The binder covered a surface of Kingella 50S ribosome-binding protein YggL where the exposed edge of a β-strand ran beside a helix, offering free backbone groups, a hydrophobic strip and several acidic side chains.

Target sequence: MMPIYHRSISNHRLKKLNSRQRKKFHLGEFTCLDFSVKGALLPKFHNTKSTTLFMDNLIDFIENHKIHMGGSIHLENGDFELIFDHKRTLTLQDKDLIINWLMKRYDVAQLVSSDLFNAYYGDVSAYEIYPHIHK

Starting minibinder, 64 residues: LAFDEGFDEEDALRRDPRRFRLRVRNPQGEEMLRVLNRSTLEERRALVAALRAAGFPIQLLPPQ

Backbone model:
């Protein structure tokens, strides 16, 4: 997560920029949104085969929806941290799709997520953590 | 730690960009799977370079 590098731009200043400037600086209609999740697998899946399979299944799912992801999973304790992105911007529908898929997983024991945040200008302190699963 | 031994890094970096995966060992000796799907070649190079600069052994994994 990048820190806020400046305060938010006012509507007055935003209206002074042309479309090319707004695109270059990821402002207005070119705003990019991300969200993140943290979680863990059930203890019976704390092994390399199961943790790798979980990540491969997740990659397959989001590739069908053209969603970008970066992240990691601990191969022996199943703790994972992921950030989701999209070429244009992530939508709330994309977030709901991903969270619902993770909630339906047989192997996920813990899942929390952030709210959607601005990928370029977002403030880390503005995250709200939403618990979804705690088994 | 011999995670980098015996593979062609340039070939691994150019494999399926929709499934770029690394095995990484942290200083405590714990193994992580790091992923970066839909990445550019530059993003993959930057991740590998950053991990190496930090001293983390890595192994590039084939797509599965």
């Amino acid at each position: 997560m990048m820190p806020i590098y400046h305060r938010s731009i006012s509507n007055h200043r935003l209206k002074k920029l042309n479309s090319r400037q707004r695109k270059k600086f990821h402002l207005g209609e070119f705003t990019c949104l991300d969200f993140s999740v943290k979680g863990a697998l059930l203890p019976k899946f704390h092994n390399t085969k199961s943790t790798t399979l979980f990540m491969d299944n997740l990659i397959d799912f989001i590739e069908n929806h053209k969603i970008h992801m970066g992240g990691s999973i601990h191969l022996e304790n199943g703790d994972f941290e992921l950030i989701f992105d999209h070429k244009r911007t992530l939508t709330l529908q994309d977030k709901d799709l991903i969270i619902n898929w993770l909630m339906k997983r047989y192997d996920v024991a813990q899942l929390v997520s952030s709210d959607l945040f601005n990928a370029y200008y977002g403030d880390v302190s503005a995250y709200e953590i939403y618990p979804h699963i705690h088994k | 730690l011999a995670f980098d031994e015996g593979f062609d890094e340039e070939d691994a970096l150019r494999r399926d960009p929709r499934r770029f995966r690394l095995r990484v060992r942290n200083p405590q000796g714990e193994e992580m799977l790091r992923v970066l799907n839909r990445s550019t070649l530059e993003e993959r190079r930057a991740l590998v370079a950053a991990l190496r600069a930090a001293g983390f052994p890595i192994q590039l994994l084939p797509p599965q």

All structures and binding effects described here were computed, not measured in a laboratory.

In the starting design, the binder's second strand paired with the target's edge: Glu31, Leu33, Val35 and Asn37 made backbone hydrogen bonds to target Leu75, Ile73, Gly71 and Met69, respectively. Arginines on the binder's first strand formed salt bridges with Asp56 and Asp60 of the target helix. Each candidate was made from the best design so far and compared with it.

The first candidate combined L33G and R38H and was predicted to bind far worse. Leu33 had rested against target Thr52, Met55, Ile73 and Leu75, while Arg38, in the loop after the strand, had formed a salt bridge with target Glu63. No reliable binding arrangement emerged. Glycine offers no side chain for packing and histidine is usually uncharged, so either change could have contributed.

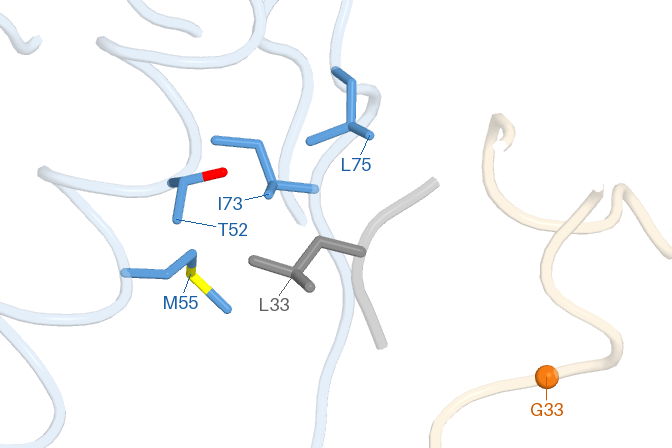
L33G laid onto the earlier pose beside target Thr52, Met55, Ile73 and Leu75, with the old side chain gray, the new one orange and target residues blue. Only one of the repeated predictions is pictured each time, with dashes for its possible hydrogen bonds; a bond that most other predictions lack is treated as absent in the text.

With V35R, the binder was also predicted to bind far worse. Val35, midway along the pairing strand, had nestled against Met55, Ile59 and Gly71 of the target. The variant could not be placed with confidence, plausibly because a long, charged side chain suited this greasy patch poorly.

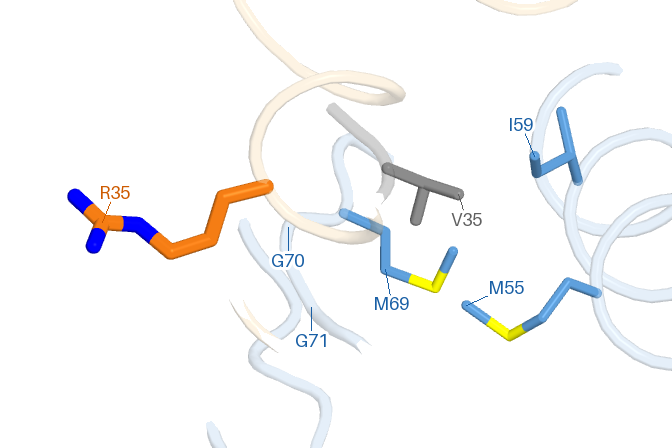
V35R laid onto the earlier pose near target Met55, Ile59 and Gly71.

L33S gave a candidate predicted to bind worse. Serine kept the backbone bond to target Ile73 and still touched Leu75, but no longer packed against Thr52, Met55 or Ile73. Since the pairing survived, the loss probably reflected a small polar side chain leaving the hydrophobic surface uncovered.

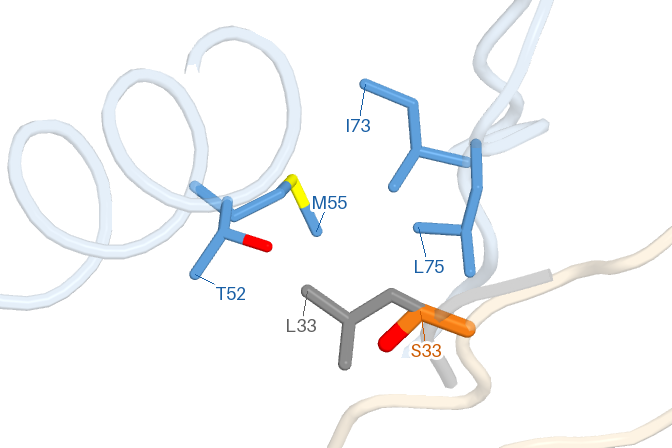
L33S with target Thr52, Met55, Ile73 and Leu75.

The candidate carrying E31F was predicted to bind worse. Glu31, early in the pairing strand, had engaged target Leu75 only through its backbone. With phenylalanine there, the binder's position became uncertain, and the earlier contacts did not explain why.

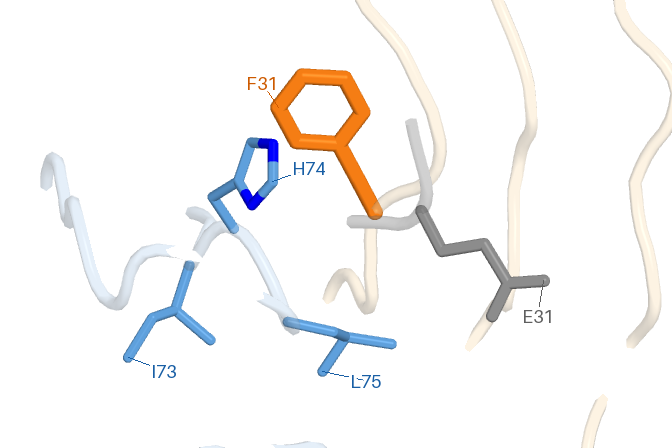
E31F laid onto the earlier pose near target Ile73, His74 and Leu75.

After E9R, the binder was predicted to bind better, and this became the best design so far. Neither residue at this loop position had lasting contact with the target. Elsewhere, target Glu63 gained a salt bridge with binder Arg19 while losing its contact with Arg18 and its hydrogen bond with Asn37, which also stopped packing against target Met69. A more positive binder may have suited the acidic helix, but any effect was indirect.

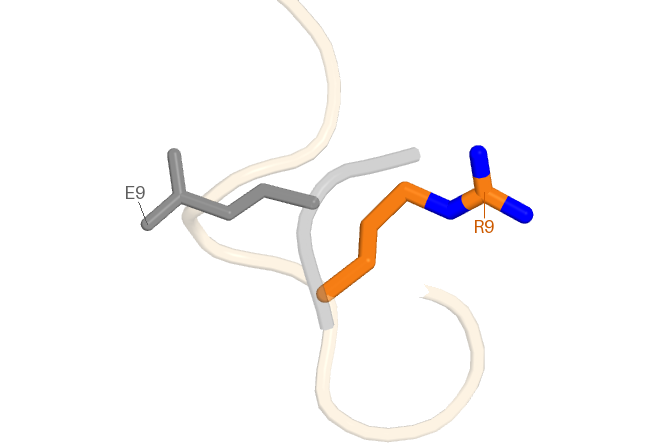
E9R, with the old binder laid onto the new pose and no target residue close enough to draw.

V35Q was predicted to bind far worse. The valine's packing against target Met55 and Ile59 gave way to a complex with no dependable geometry. Glutamine is neutral, which suggested that charge was not the only difficulty here and that the compact, nonpolar shape of valine mattered.

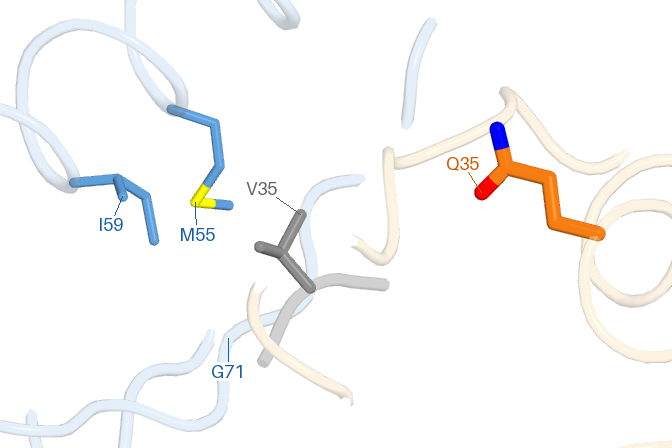
V35Q laid onto the earlier pose near target Met55, Ile59 and Gly71.

Together, F7I and M32R yielded a candidate predicted to bind better, and both were carried forward. Loop position 7 stayed clear of the target. On the pairing strand, Met32 had simply leaned on target Ile73 and His74. Arginine kept that packing and added hydrogen bonds to Ser72 and the Asp79 backbone, along with a salt bridge to Asp79, although binder Glu30 lost its hydrogen bond to His74. Arginine's long stem and charged tip seemed well matched to these neighbours, but its share of the gain was not isolated.

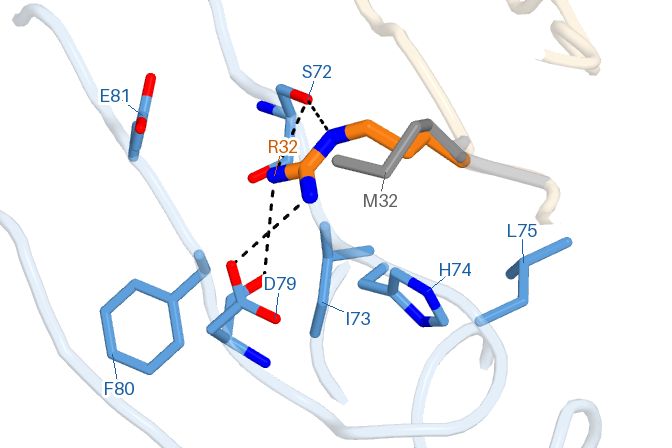
M32R with target Ser72, Ile73, His74 and Asp79.

The pair E5T and E10R was predicted to bind far worse. Position 5, in a loop, and position 10, in the first helix, made no persistent target contact before or after. Binder Arg32 lost its hydrogen bond to the target's Asp79 backbone, which hardly explained so large a drop. Making the binder more positive was evidently no general recipe.

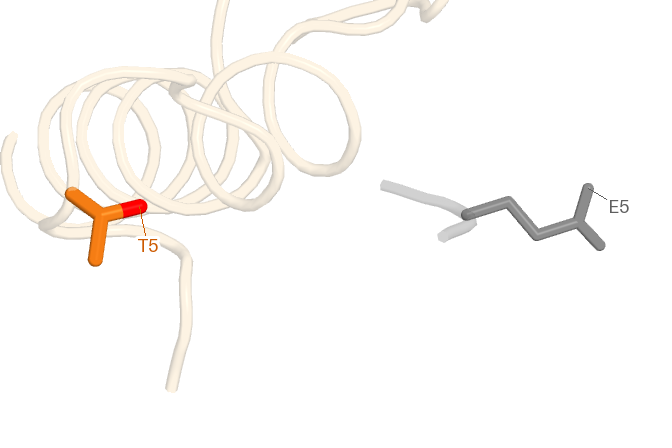
E5T, with the old binder laid onto the new pose and no target residue within drawing range.

When V35A was introduced, the binder was predicted to bind far worse, and no trustworthy complex was obtained. Alanine is nonpolar, but was probably too short to cover target Met55 and Ile59 as valine had. It also favors β-strands less than valine does.

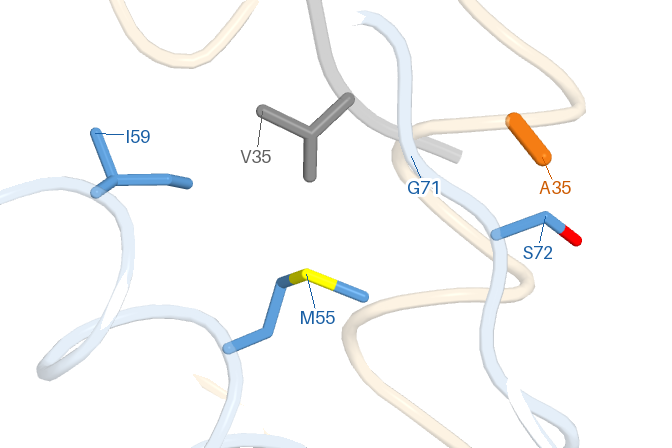
V35A laid onto the earlier pose near target Met55, Ile59 and Gly71.

A candidate with V24T, R34Y and F56A was predicted to bind better and became the best design so far, retaining all three. Binder positions 24, in the first strand, and 56, in a loop, remained out of steady contact. On the pairing strand, Tyr34 lay against target Ser72, as arginine had. Binder Glu30 regained its hydrogen bond to target His74, while Arg32 lost its bond to the Asp79 backbone and Leu33 left Thr52. Tyrosine suits a β-strand, but the contacts singled out no change as the cause.

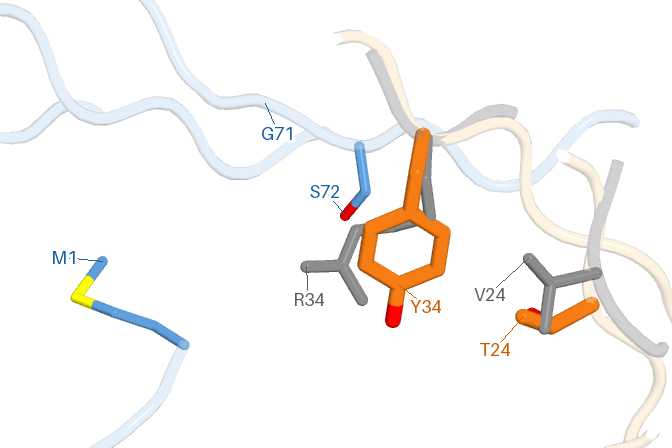
R34Y and V24T with target Met1, Gly71 and Ser72.

Combining E31W, L33I and Y34I on the pairing strand produced a binder predicted to bind far worse. Trp31 added packing against target Leu75, but Ile33 lost the leucine's packing against Met55 and Ile73, and Ile34 only grazed Gly71 and Ser72. Binder Arg32 also lost its salt bridge to target Asp79, while Arg19 and Arg21 gained bridges to Asp56. Isoleucine branches closer to the backbone than leucine and may have lacked the reach needed at position 33, though the changes were not separated.

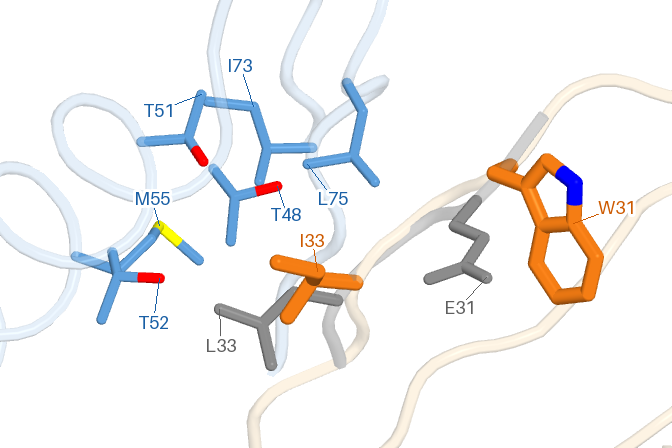
L33I and E31W with target Met55, Ile73 and Leu75.

R23Q with R32I was predicted to bind far worse. Gln23, on the first strand, preserved the arginine's contact with target Leu75. Ile32 touched only target His74, giving up the polar bonds to Ser72 and Asp79 and the packing against Ser72 and Ile73. Among other shifts, binder Arg19 lost its bridge to target Glu63. A short hydrocarbon cannot replace arginine's hydrogen bonding, making position 32 the likelier, though unproven, cause.

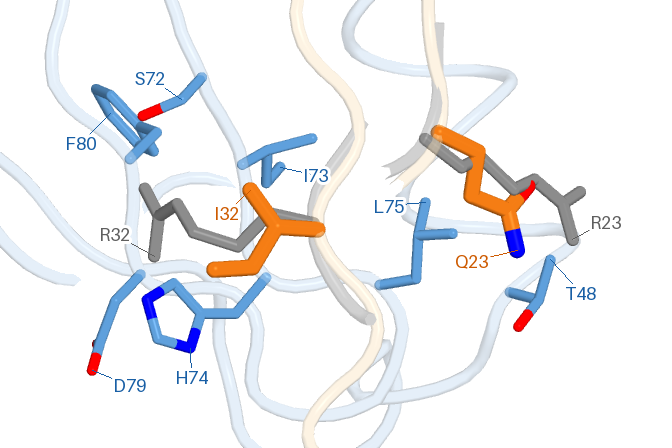
R32I and R23Q with target Ser72, His74, Leu75 and Asp79.

The candidate bearing V35L, L36E and N37H was predicted to bind far worse. Leu35 kept the valine's contacts, and position 36 only skimmed target Met69 and Gly70 either way. At the strand's end, the Asn37 side chain had hydrogen-bonded to the backbone of target Ile67 and Met69. Histidine lost these bonds and the packing against His68, despite gaining a hydrogen bond to Glu63. Its ring may have fitted poorly where the small amide had sat, but the other changes could have shared the cost.

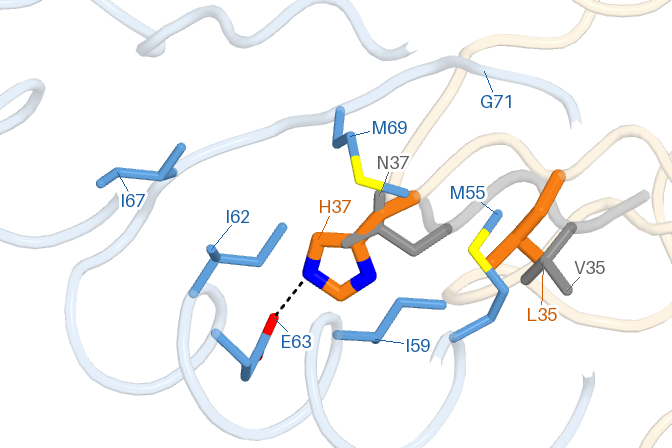
N37H and V35L with target Met55, Ile59, Glu63, Ile67 and Met69.

On its own, V35K was predicted to bind worse. Lysine retained the backbone bond to target Gly71 and the packing against Met55 and Ile59, and reached Asp56 to form a salt bridge. Its flexible hydrocarbon stem perhaps stood in partly for valine, which could explain a milder penalty than arginine, glutamine or alanine had incurred. Even with the new bridge, it did not match the compact original.

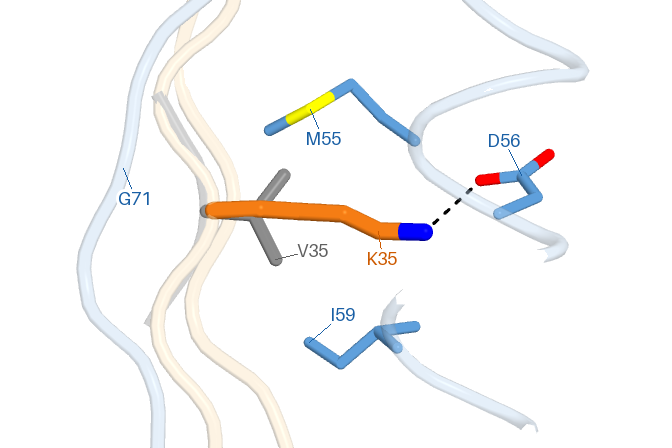
V35K with target Met55, Asp56, Ile59 and Gly71.

With E30Q and R38E, the binder was predicted to bind about as well as before, and neither change was kept. Gln30, on the pairing strand, still rested on target His74 but lost the hydrogen bond. Glu38 kept the loop's contact with target His68 while bringing a negative charge near Glu63. Both ends of the strand thus appeared tolerant, unless the effects had offset each other.

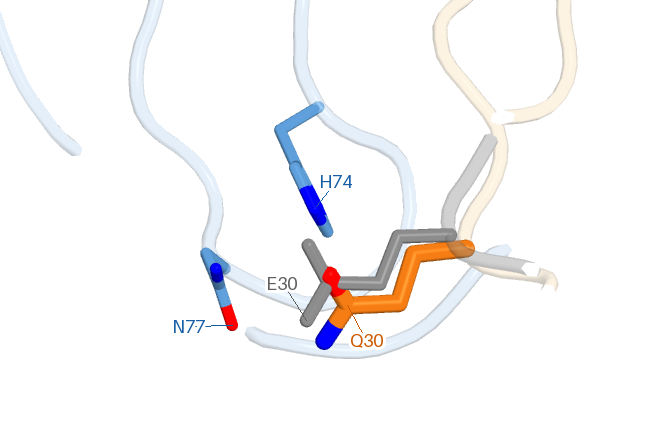
E30Q with target His74 and Asn77.

E31Q left predicted binding essentially unchanged and was not adopted. Glutamine maintained the backbone bond to target Leu75, packed against it and added a hydrogen bond involving the backbone to Glu76. Meanwhile, binder Arg32 lost its bridge to target Asp79, and Asn37 its packing against Glu63. Position 31 apparently did not need a negative charge, and the Asp79 bridge alone did not seem decisive.

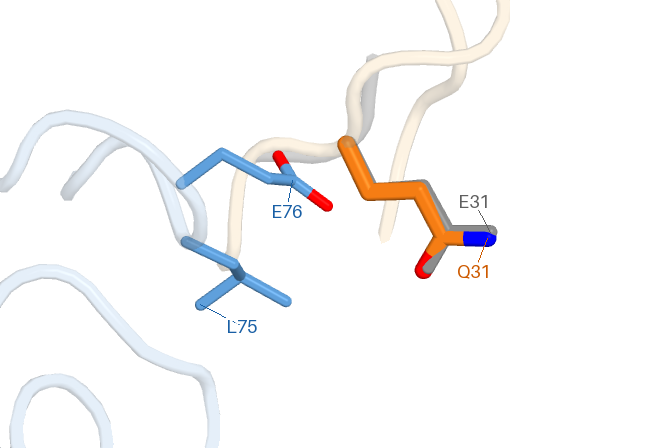
E31Q with target Leu75 and Glu76.

The single change N37R was predicted to bind far worse. Arginine formed a salt bridge with target Glu63, still bonded to the Ile67 backbone and kept the strand pairing with Met69. However, the side-chain bond to the Met69 backbone and the packing against His68 disappeared, as did the contacts of binder Arg19 with target Ile59 and of Arg32 with the Asp79 side chain. Asparagine's close fit seemed to be worth more than an added charge pair.

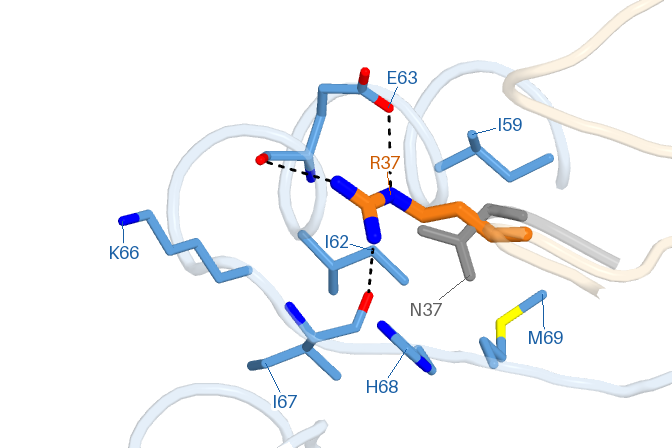
N37R with target Glu63, Ile67, His68 and Met69.

A binder containing L33F, Y34L and R38Q was predicted to bind far worse. Phe33 still met target Ile73 and Leu75 but missed Met55, while Leu34 and Gln38 retained their positions' contacts with target Ser72 and His68. Neighbouring binder Arg32 lost its packing against target Ser72 and Ile73 and its bridge to Asp79. The rigid ring may have disturbed the local fit, though it was not tested alone.

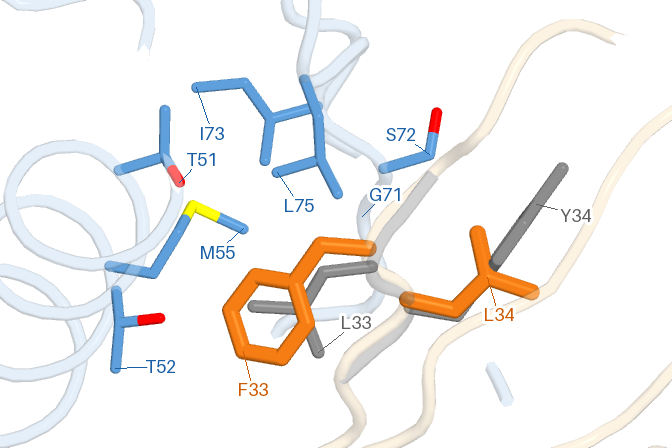
L33F and Y34L with target Met55, Ser72, Ile73 and Leu75.

R32M, Y34E and N37Q together were predicted to bind worse. Met32 lay against target Ile73 and His74 without arginine's polar bonds, and Glu34 stayed on Ser72. Gln37, one methylene longer than asparagine, bonded to target Glu63 instead of using its side chain on the Ile67 and Met69 backbone. Binder Arg21 and Arg38 gained salt bridges as Arg19 lost one. Either set of lost hydrogen bonds could have contributed to the decline.

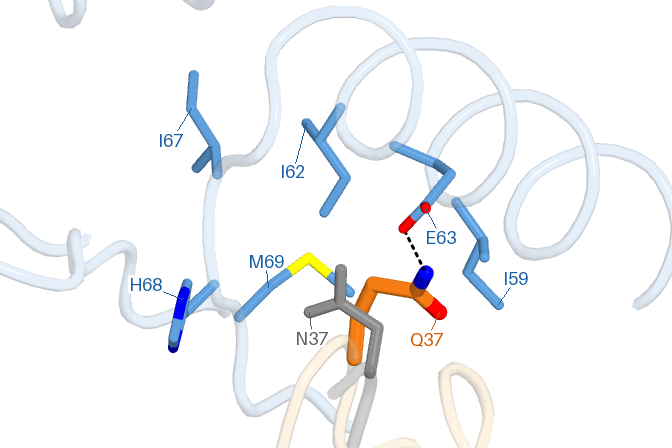
N37Q with target Glu63, Ile67, His68 and Met69.

The best design overall carried F7I, E9R, V24T, M32R, R34Y and F56A. It was predicted to bind far better than the starting design, with a confidently modelled interface.

Final sequence: LAFDEGIDREDALRRDPRRFRLRTRNPQGEERLYVLNRSTLEERRALVAALRAAGAPIQLLPPQ

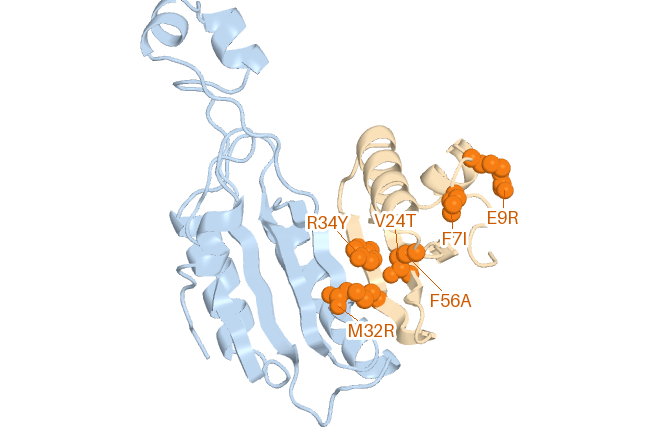
The final complex, with the target pale blue, the binder pale orange and side chains that differ from the start shown as orange spheres.

For this target, the predictions favored a strand paired through binder positions 31, 33, 35 and 37, with closely fitting side chains. Leucine was preferred at 33, spanning target Met55, Ile73 and Leu75; valine at 35, covering Met55 and Ile59; and asparagine at 37, bonding to the Ile67 and Met69 backbone. On the strand's opposite face, the better designs had arginine at 32, reaching target Ser72 and Asp79, and tyrosine at 34, though both arrived alongside other changes. Binder Arg19 supplied positive charge opposite target Asp60 and Glu63. Positions 30 and 38 appeared more forgiving, and 31 accepted glutamine but not phenylalanine. The predictions argued against shrinking the hydrophobic anchors at 33 and 35, making them polar, or enlarging the side chain at 37, even when a replacement at 35 or 37 offered a new salt bridge.